Researcher: A tryptophan stands out at this site, in an alanine-rich loop with arginines nearby. The target is DNA-deoxyinosine glycosylase from the Terrabacteria group, and the binder is a 69-residue helical miniprotein.

Target: MPVPDEGYQHIEHGFEPVFDQHSRVLVLGSFPSVLSRANAFYYGNPQNRFWRVMAACLGVPVPPNEGDSLASGEPATLDASVAAKRAMLLNGGVALWDVIESCDIKGSSDASIKNVVPARVELITSNASIEQVICNGGTAGRLYKRYLQERTGLPAIVLPSTSPANAAWRLERLVERWHEAVDWAAL

Starting binder: MNKYELQELLSEIAQDLFEEAAKKRGVKDLDEFLFKFEDEFKEHFQEGFDNGILISADEMLKFFKKLLK

Predicted complex (target, then binder):
Amino acid sequence: MPVPDEGYQHIEHGFEPVFDQHSRVLVLGSFPSVLSRANAFYYGNPQNRFWRVMAACLGVPVPPNEGDSLASGEPATLDASVAAKRAMLLNGGVALWDVIESCDIKGSSDASIKNVVPARVELITSNASIEQVICNGGTAGRLYKRYLQERTGLPAIVLPSTSPANAAWRLERLVERWHEAVDWAAL
Amino acid sequence: MNKYELQELLSEIAQDLFEEAAKKRGVKDLDEFLFKFEDEFKEHFQEGFDNGILISADEMLKFFKKLLK
């Protein structure tokens, strides 16, 4: 029986994937950040470039973050922000999840991740005709190959992480890499 | 300047320094160069308030002194 290491904690994903029967591309991160888990929705850190990158790929306006001014002049609520982001993905044929459903982790260290329970990816692949998997960052790519690729039968395209920690990548270069990986307009 | 504005400025400086390092080394594929150093550079970040990722200016200096020598 393994003995828990000091400084580790068990964490759970805690919220649902985004998908519908029309989703054709599945985008996977490794595991949601503390703020995303608190918000119960993906990529909640306003410095994360995911929503700007996806909007550019899909050729649509960037959806609002919580607190942004809406057309009404009112600040966007969290719920309004989430609804806009969900709608952008679904209208664009994009499903969104993470590789890990639960794991043990020390602090925020990706290298420390162990005892992985992977996402039940069949929830999406049994209900949508997924043609391509995109992994958001190298960690997600390694976890996908280890835990999910055999179950989906699909190789992933691993793209540079949209995380602010991946600071070497200018937004424009991220958009270029993400945009050319998939024919987003054909979805 | 609030902390998010400072972090964006530090990120822009990091981007410029990576590009300078790539140019200095005669790198042909900038994307491959950035991928190579992604994990090492990310070690200089810390989890911050509101789960923000914070670049320490001191840690950034340490990294780029090695990269640009």

How do they meet?

Modeller: Binder helices 1 and 2 lie against the target loop that carries Trp169, with acidic side chains facing the target's Arg142, Arg170, Arg173 and Arg177. All structures and outcomes here are computed, not measured. Each variant is compared with the parent, the best design so far.

Researcher: Is the variant with F35T, D39Y, K42Y and I53F a tighter or a looser binder?

Modeller: Much looser, by prediction, with no reliable pose. In the parent, binder Phe35 rests on target Pro160, Asp39 pairs with target Arg142, and Lys42 meets target Ala165 and Asn166. Tyrosine cannot replace that salt bridge, but no edit can be blamed alone.

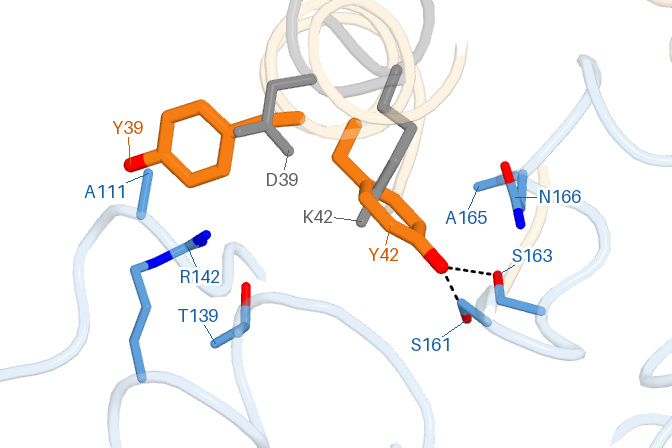
K42Y and D39Y near target Arg142, Ala165 and Asn166, with old side chains gray, new ones orange and target residues blue. The close-ups each come from a single predicted structure, whose polar contacts are dashed; the text goes by what most predictions agree on, which may be fewer bonds.

Researcher: In which direction do F18I, F35W, E38L and D50L push binding?

Modeller: Steeply downward in the prediction, and the placement is uncertain. Binder Phe18, Phe35 and Glu38 originally touch target Ala168, Pro160 and Asn166 respectively. Reshaping all three may spoil the fit around the loop.

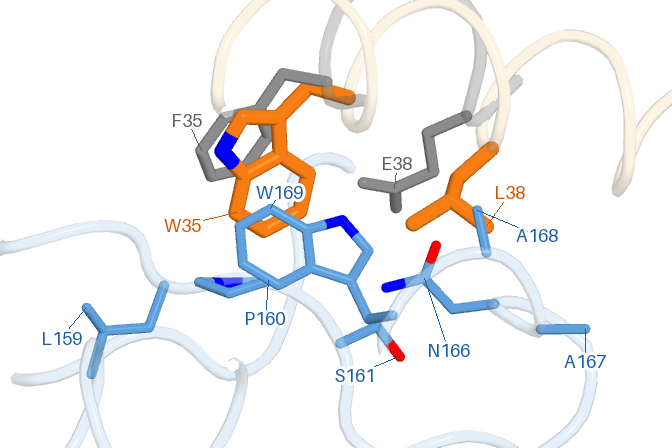
F35W and E38L laid onto the parent's pose, near target Pro160, Asn166 and Trp169.

Researcher: Would one expect S11M to bind less well than the parent?

Modeller: No, better binding is expected, and it becomes the parent. In binder helix 1, Ser11 grazes target Ala167, while Met11 has no consistent contact. The gain may be indirect: binder Glu8 and Glu19 acquire salt bridges to target Arg52 and Arg173.

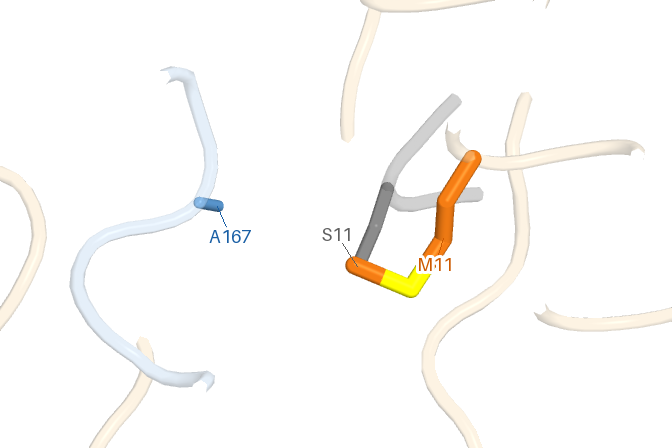
S11M beside target Ala167.

Researcher: What happens to binding with E19D?

Modeller: It is predicted to fall sharply. Binder Glu19 bridges target Arg170 and Arg173. Aspartate keeps the charge and is one carbon shorter, but without a dependable pose the cause stays open.

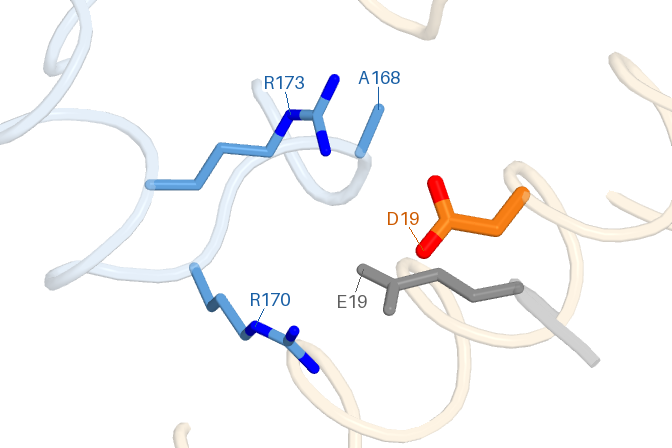
E19D near target Arg170 and Arg173.

Researcher: How do Q15M, D39Y, F41L and D50Y affect affinity?

Modeller: Predicted affinity drops greatly, and no pose is convincing. Binder Gln15 hydrogen-bonds to the backbone of target Ala167, which methionine's side chain cannot do. The edits also disturb the parent's links to target Arg142, Ala168 and Ser108.

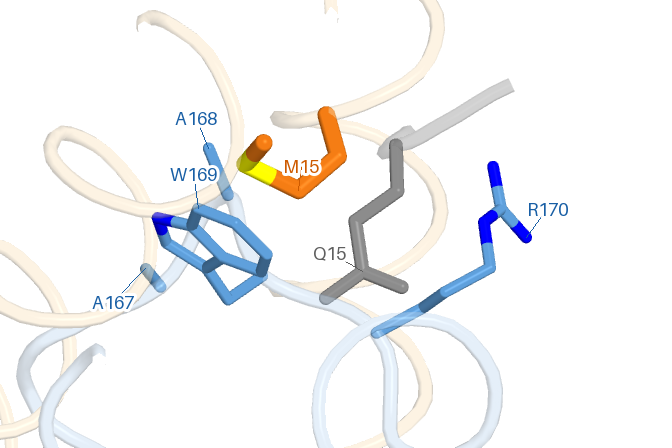
Q15M laid onto the parent's pose, near target Ala167, Ala168 and Arg170.

Researcher: Does Q7M improve the fit?

Modeller: No, modelled binding is far worse. Neither side chain holds a steady contact, so there is no local explanation. Elsewhere, binder Glu8 and Glu19 lose their bridges to target Arg52 and Arg173.

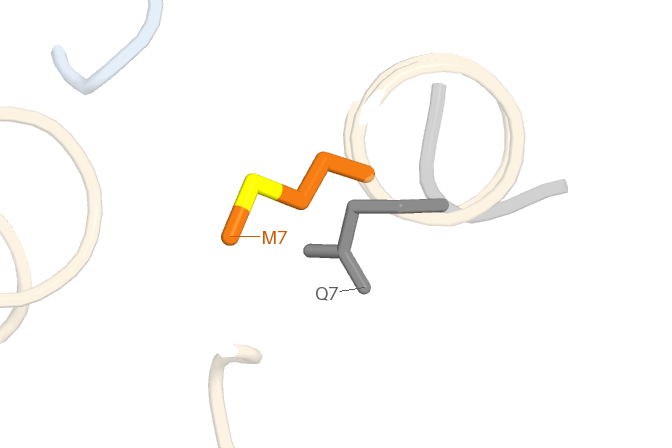
Q7M with the parent laid onto the new pose, and no target residue close enough to draw.

Researcher: Is the D31E variant tighter or looser?

Modeller: Looser, as predicted. Like Asp31, Glu31 in binder helix 2 lies against target Trp169 and bridges Arg173 and Arg177. The longer side chain also brings its charge near target Glu176, which probably repels it.

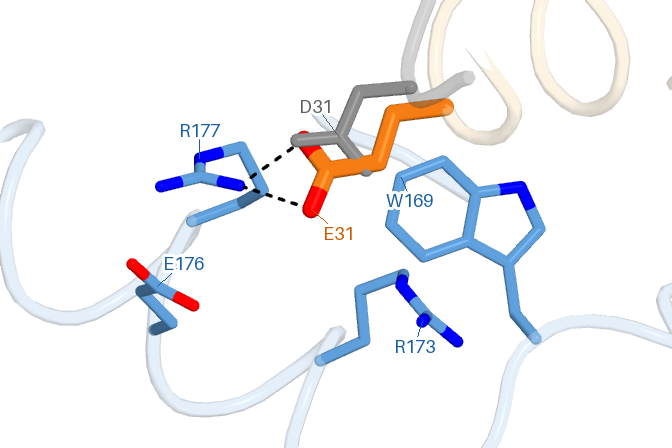
D31E among target Trp169, Arg173, Glu176 and Arg177.

Researcher: Which way do L30A, F35L, E38D and F49Y move binding?

Modeller: Far downward, the prediction says, leaving the pose unresolved. In the parent, binder Glu38 hydrogen-bonds to the backbone of target Gly138 and Ser161, while Phe49 covers target Gln47, Pro164 and Ala165. Shortening one or adding a hydroxyl to the other might hurt, but the effects are entangled.

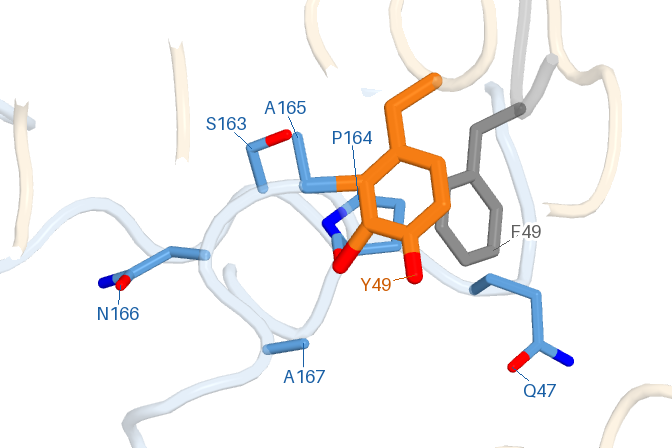
F49Y near target Gln47, Pro164 and Ala165.

Researcher: Should E12D, E19Y, E43Y and L54I weaken binding?

Modeller: Yes, much weaker binding is expected, with no trustworthy pose. Tyrosine removes the charge that binder Glu19 offers target Arg170 and Arg173. Another replaces binder Glu43, which hydrogen-bonds to target Ser109 and the backbone of Asp110 and Ala111. Either could matter.

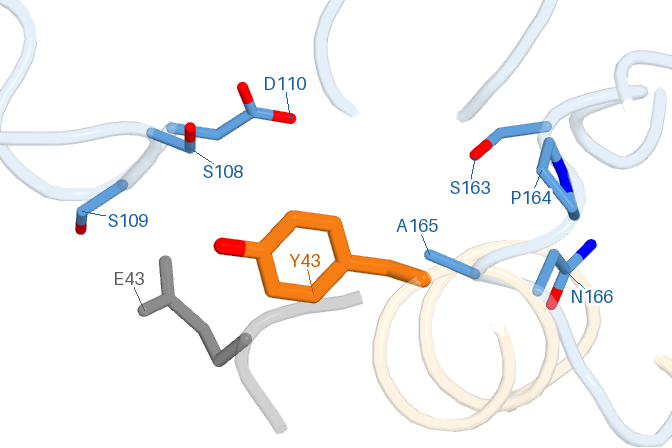
E43Y laid onto the parent's pose, near target Ser109 and Asp110.

Researcher: What becomes of binding with L30F, E38D, F41H and D50N?

Modeller: It likely falls a long way, and the model cannot place the binder with confidence. Besides shortening binder Glu38, these edits put a polar ring where Phe41 meets target Ala168, and neutralize Asp50, the partner of target Ser108. Their shares are unknown.

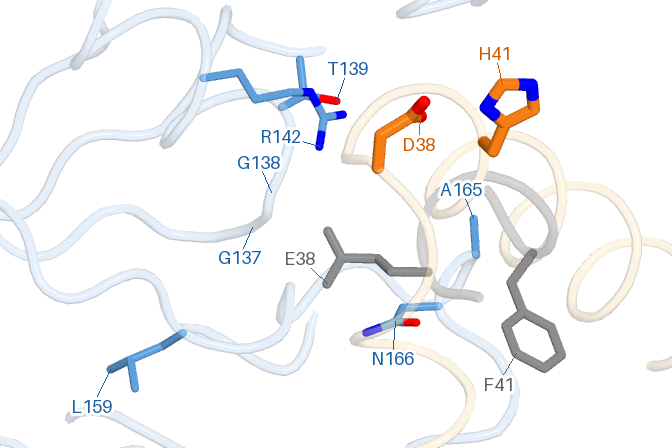
E38D and F41H laid onto the parent's pose, near target Gly138 and Asn166.

Researcher: What is the effect of K42A on affinity?

Modeller: A large predicted decrease. Binder Lys42 forms a salt bridge with target Asp110 and leans on Ala165. Alanine loses the bridge and scarcely reaches Ala165, suggesting that both charge and length count.

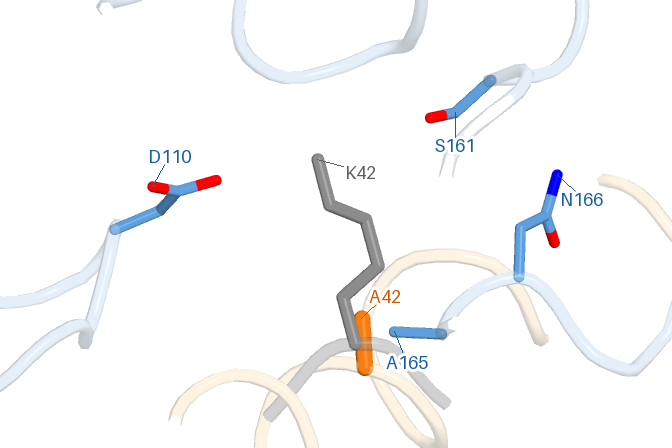
K42A near target Asp110 and Ala165.

Researcher: Do E8Y, F33V, F35L and F37H improve complementarity?

Modeller: Yes, modelled binding improves, and this variant becomes the parent. Binder Tyr8 trades a salt bridge with target Arg52 for a hydrogen bond, and stacks against Arg49 and Arg52. Binder Leu35 keeps target Pro160 and exchanges Val158 and Leu159 for Trp169. Binder positions 33 and 37 have no lasting contact before or after. The new packing plausibly helps, though no edit is isolated.

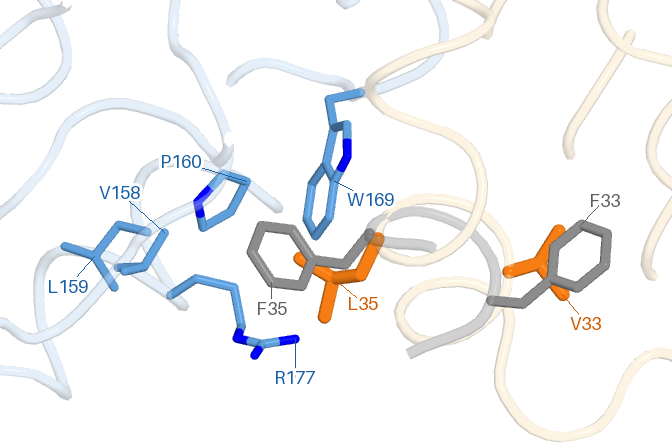
F35L and F33V, with target Pro160 and Trp169.

Researcher: Does K42E make a tighter or a looser binder?

Modeller: A looser one, by prediction. Binder Glu42 still touches target Ala165 and gains a hydrogen bond to Ser161, but now faces Asp110 with a like charge. As with alanine, losing the salt bridge seems costly.

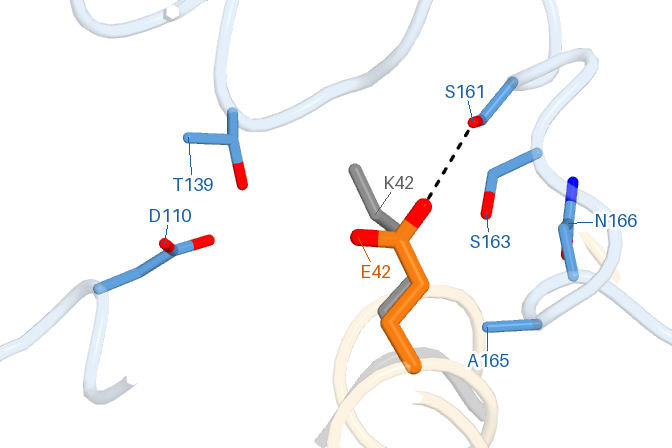
K42E near target Asp110, Ser161 and Ala165.

Researcher: Where does Q7M push binding in this parent?

Modeller: Strongly downward in the model. Binder Gln7 now rests against target Gln47, which methionine only brushes, and binder Met11 loses target Arg49. Helix 1 may sit differently, since the earlier Q7M also suffered with no direct contact to lose.

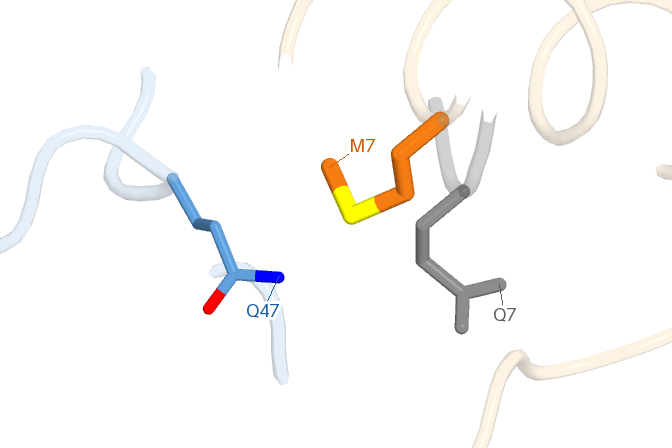
Q7M beside target Gln47, with the parent laid onto the new pose.

Researcher: Would one anticipate weaker binding from F64Y?

Modeller: Yes, weaker binding is anticipated. In binder helix 3, Tyr64 keeps phenylalanine's packing on target Ala167 and Ala168 and adds hydrogen bonds to their backbone. However, binder Phe45 loses target Ala167. The bonds may not repay burying a hydroxyl and disturbing a neighbour.

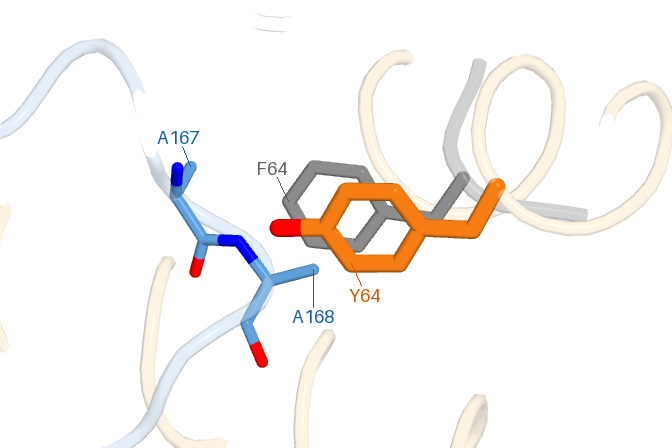
F64Y beside target Ala167 and Ala168.

Researcher: What happens with Y8W, E19R, E38D and F41L?

Modeller: Binding likely goes down. Binder Trp8 keeps target Arg49 but loses Arg52, and Arg19 gives up both bridges to target Arg170 and Arg173, as its positive charge would suggest. Binder Asp38 retains the backbone hydrogen bonds and Leu41 still meets target Ala168, so the first two edits are likelier causes.

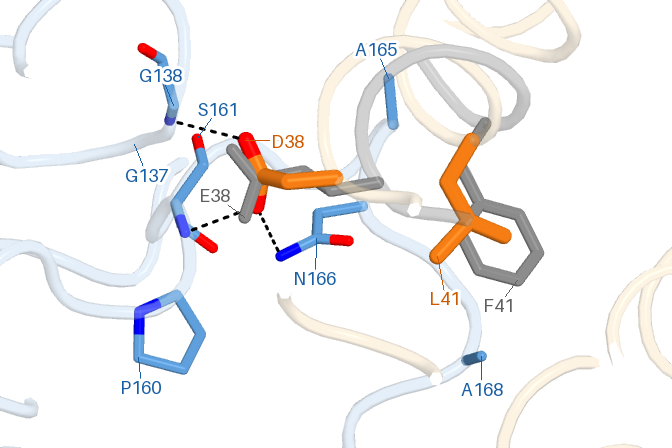
E38D and F41L near target Gly138, Ser161 and Ala168.

Researcher: How does affinity respond to L34Y, K42R, E43L and F49L?

Modeller: Computed affinity decreases greatly, with no credible pose. Tyrosine may crowd the spot where binder Leu34 meets target Ala168 and Trp169. Leucine can neither copy binder Glu43's hydrogen bond to target Ser109 nor match Phe49's breadth. Binder Arg42 stays positive, but cannot be judged separately.

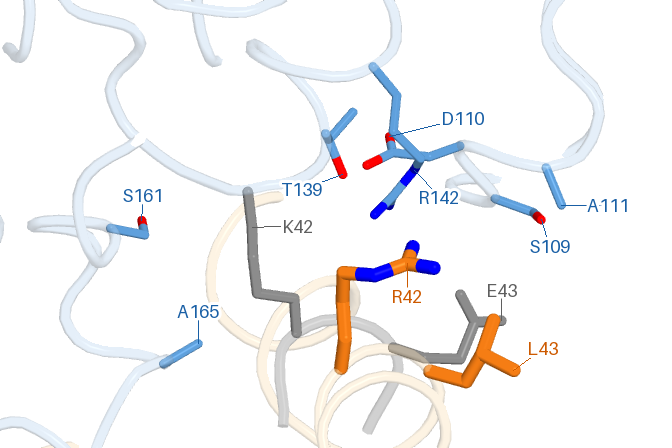
K42R and E43L near target Ser109, Asp110 and Ala165.

Researcher: Do L9A, Q15H, E19D and S56N improve the fit?

Modeller: No, predicted binding worsens greatly. Binder His15 keeps the backbone hydrogen bond to target Ala167 but loses the one to Trp169, and binder Tyr8 loses its packing on target Arg49 and its hydrogen bond to Arg52. Binder positions 9 and 56 stay out of contact. Binder Asp19 retains both salt bridges, so reach alone does not seem to explain the earlier E19D result.

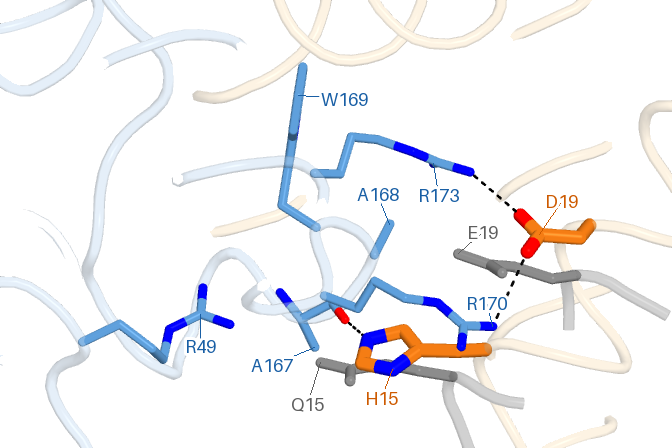
Q15H and E19D near target Ala167, Trp169, Arg170 and Arg173.

Researcher: Which design is best overall?

Modeller: The one carrying S11M, E8Y, F33V, F35L and F37H. It is predicted to bind far better than the start, with a confidently modelled interface.

Final binder: MNKYELQYLLMEIAQDLFEEAAKKRGVKDLDEVLLKHEDEFKEHFQEGFDNGILISADEMLKFFKKLLK

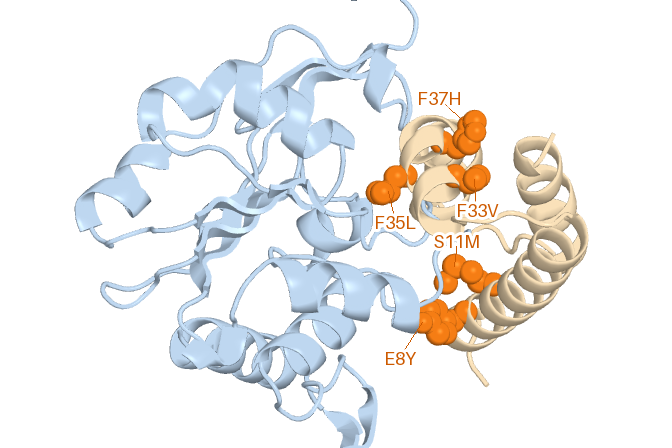
The final complex, with the target pale blue, the binder pale orange and side chains that differ from the start as orange spheres.

Researcher: What does this target want from a binder?

Modeller: The predictions favor nonpolar packing around the target loop from Pro160 to Trp169, supplied by binder Met11, Phe18, Leu34, Leu35, Phe41, Phe45, Phe49 and Phe64. Binder Gln15 and Glu38 hydrogen-bond to the target backbone, while Gln7 and Tyr8 meet target Gln47, Arg49 and Arg52.

Around that, they favor matched charges: binder Asp16 and Glu19 for target Arg170, Glu19 and Asp31 for Arg173, Asp31 for Arg177, Asp39 for Arg142, and Lys42 for Asp110. Several of these positions were never varied alone, so their support comes mainly from the modelled structure.

They disfavor alanine or glutamate at binder position 42 and methionine at 7. Even conservative edits fare poorly: aspartate at 19, glutamate at 31 and tyrosine at 64.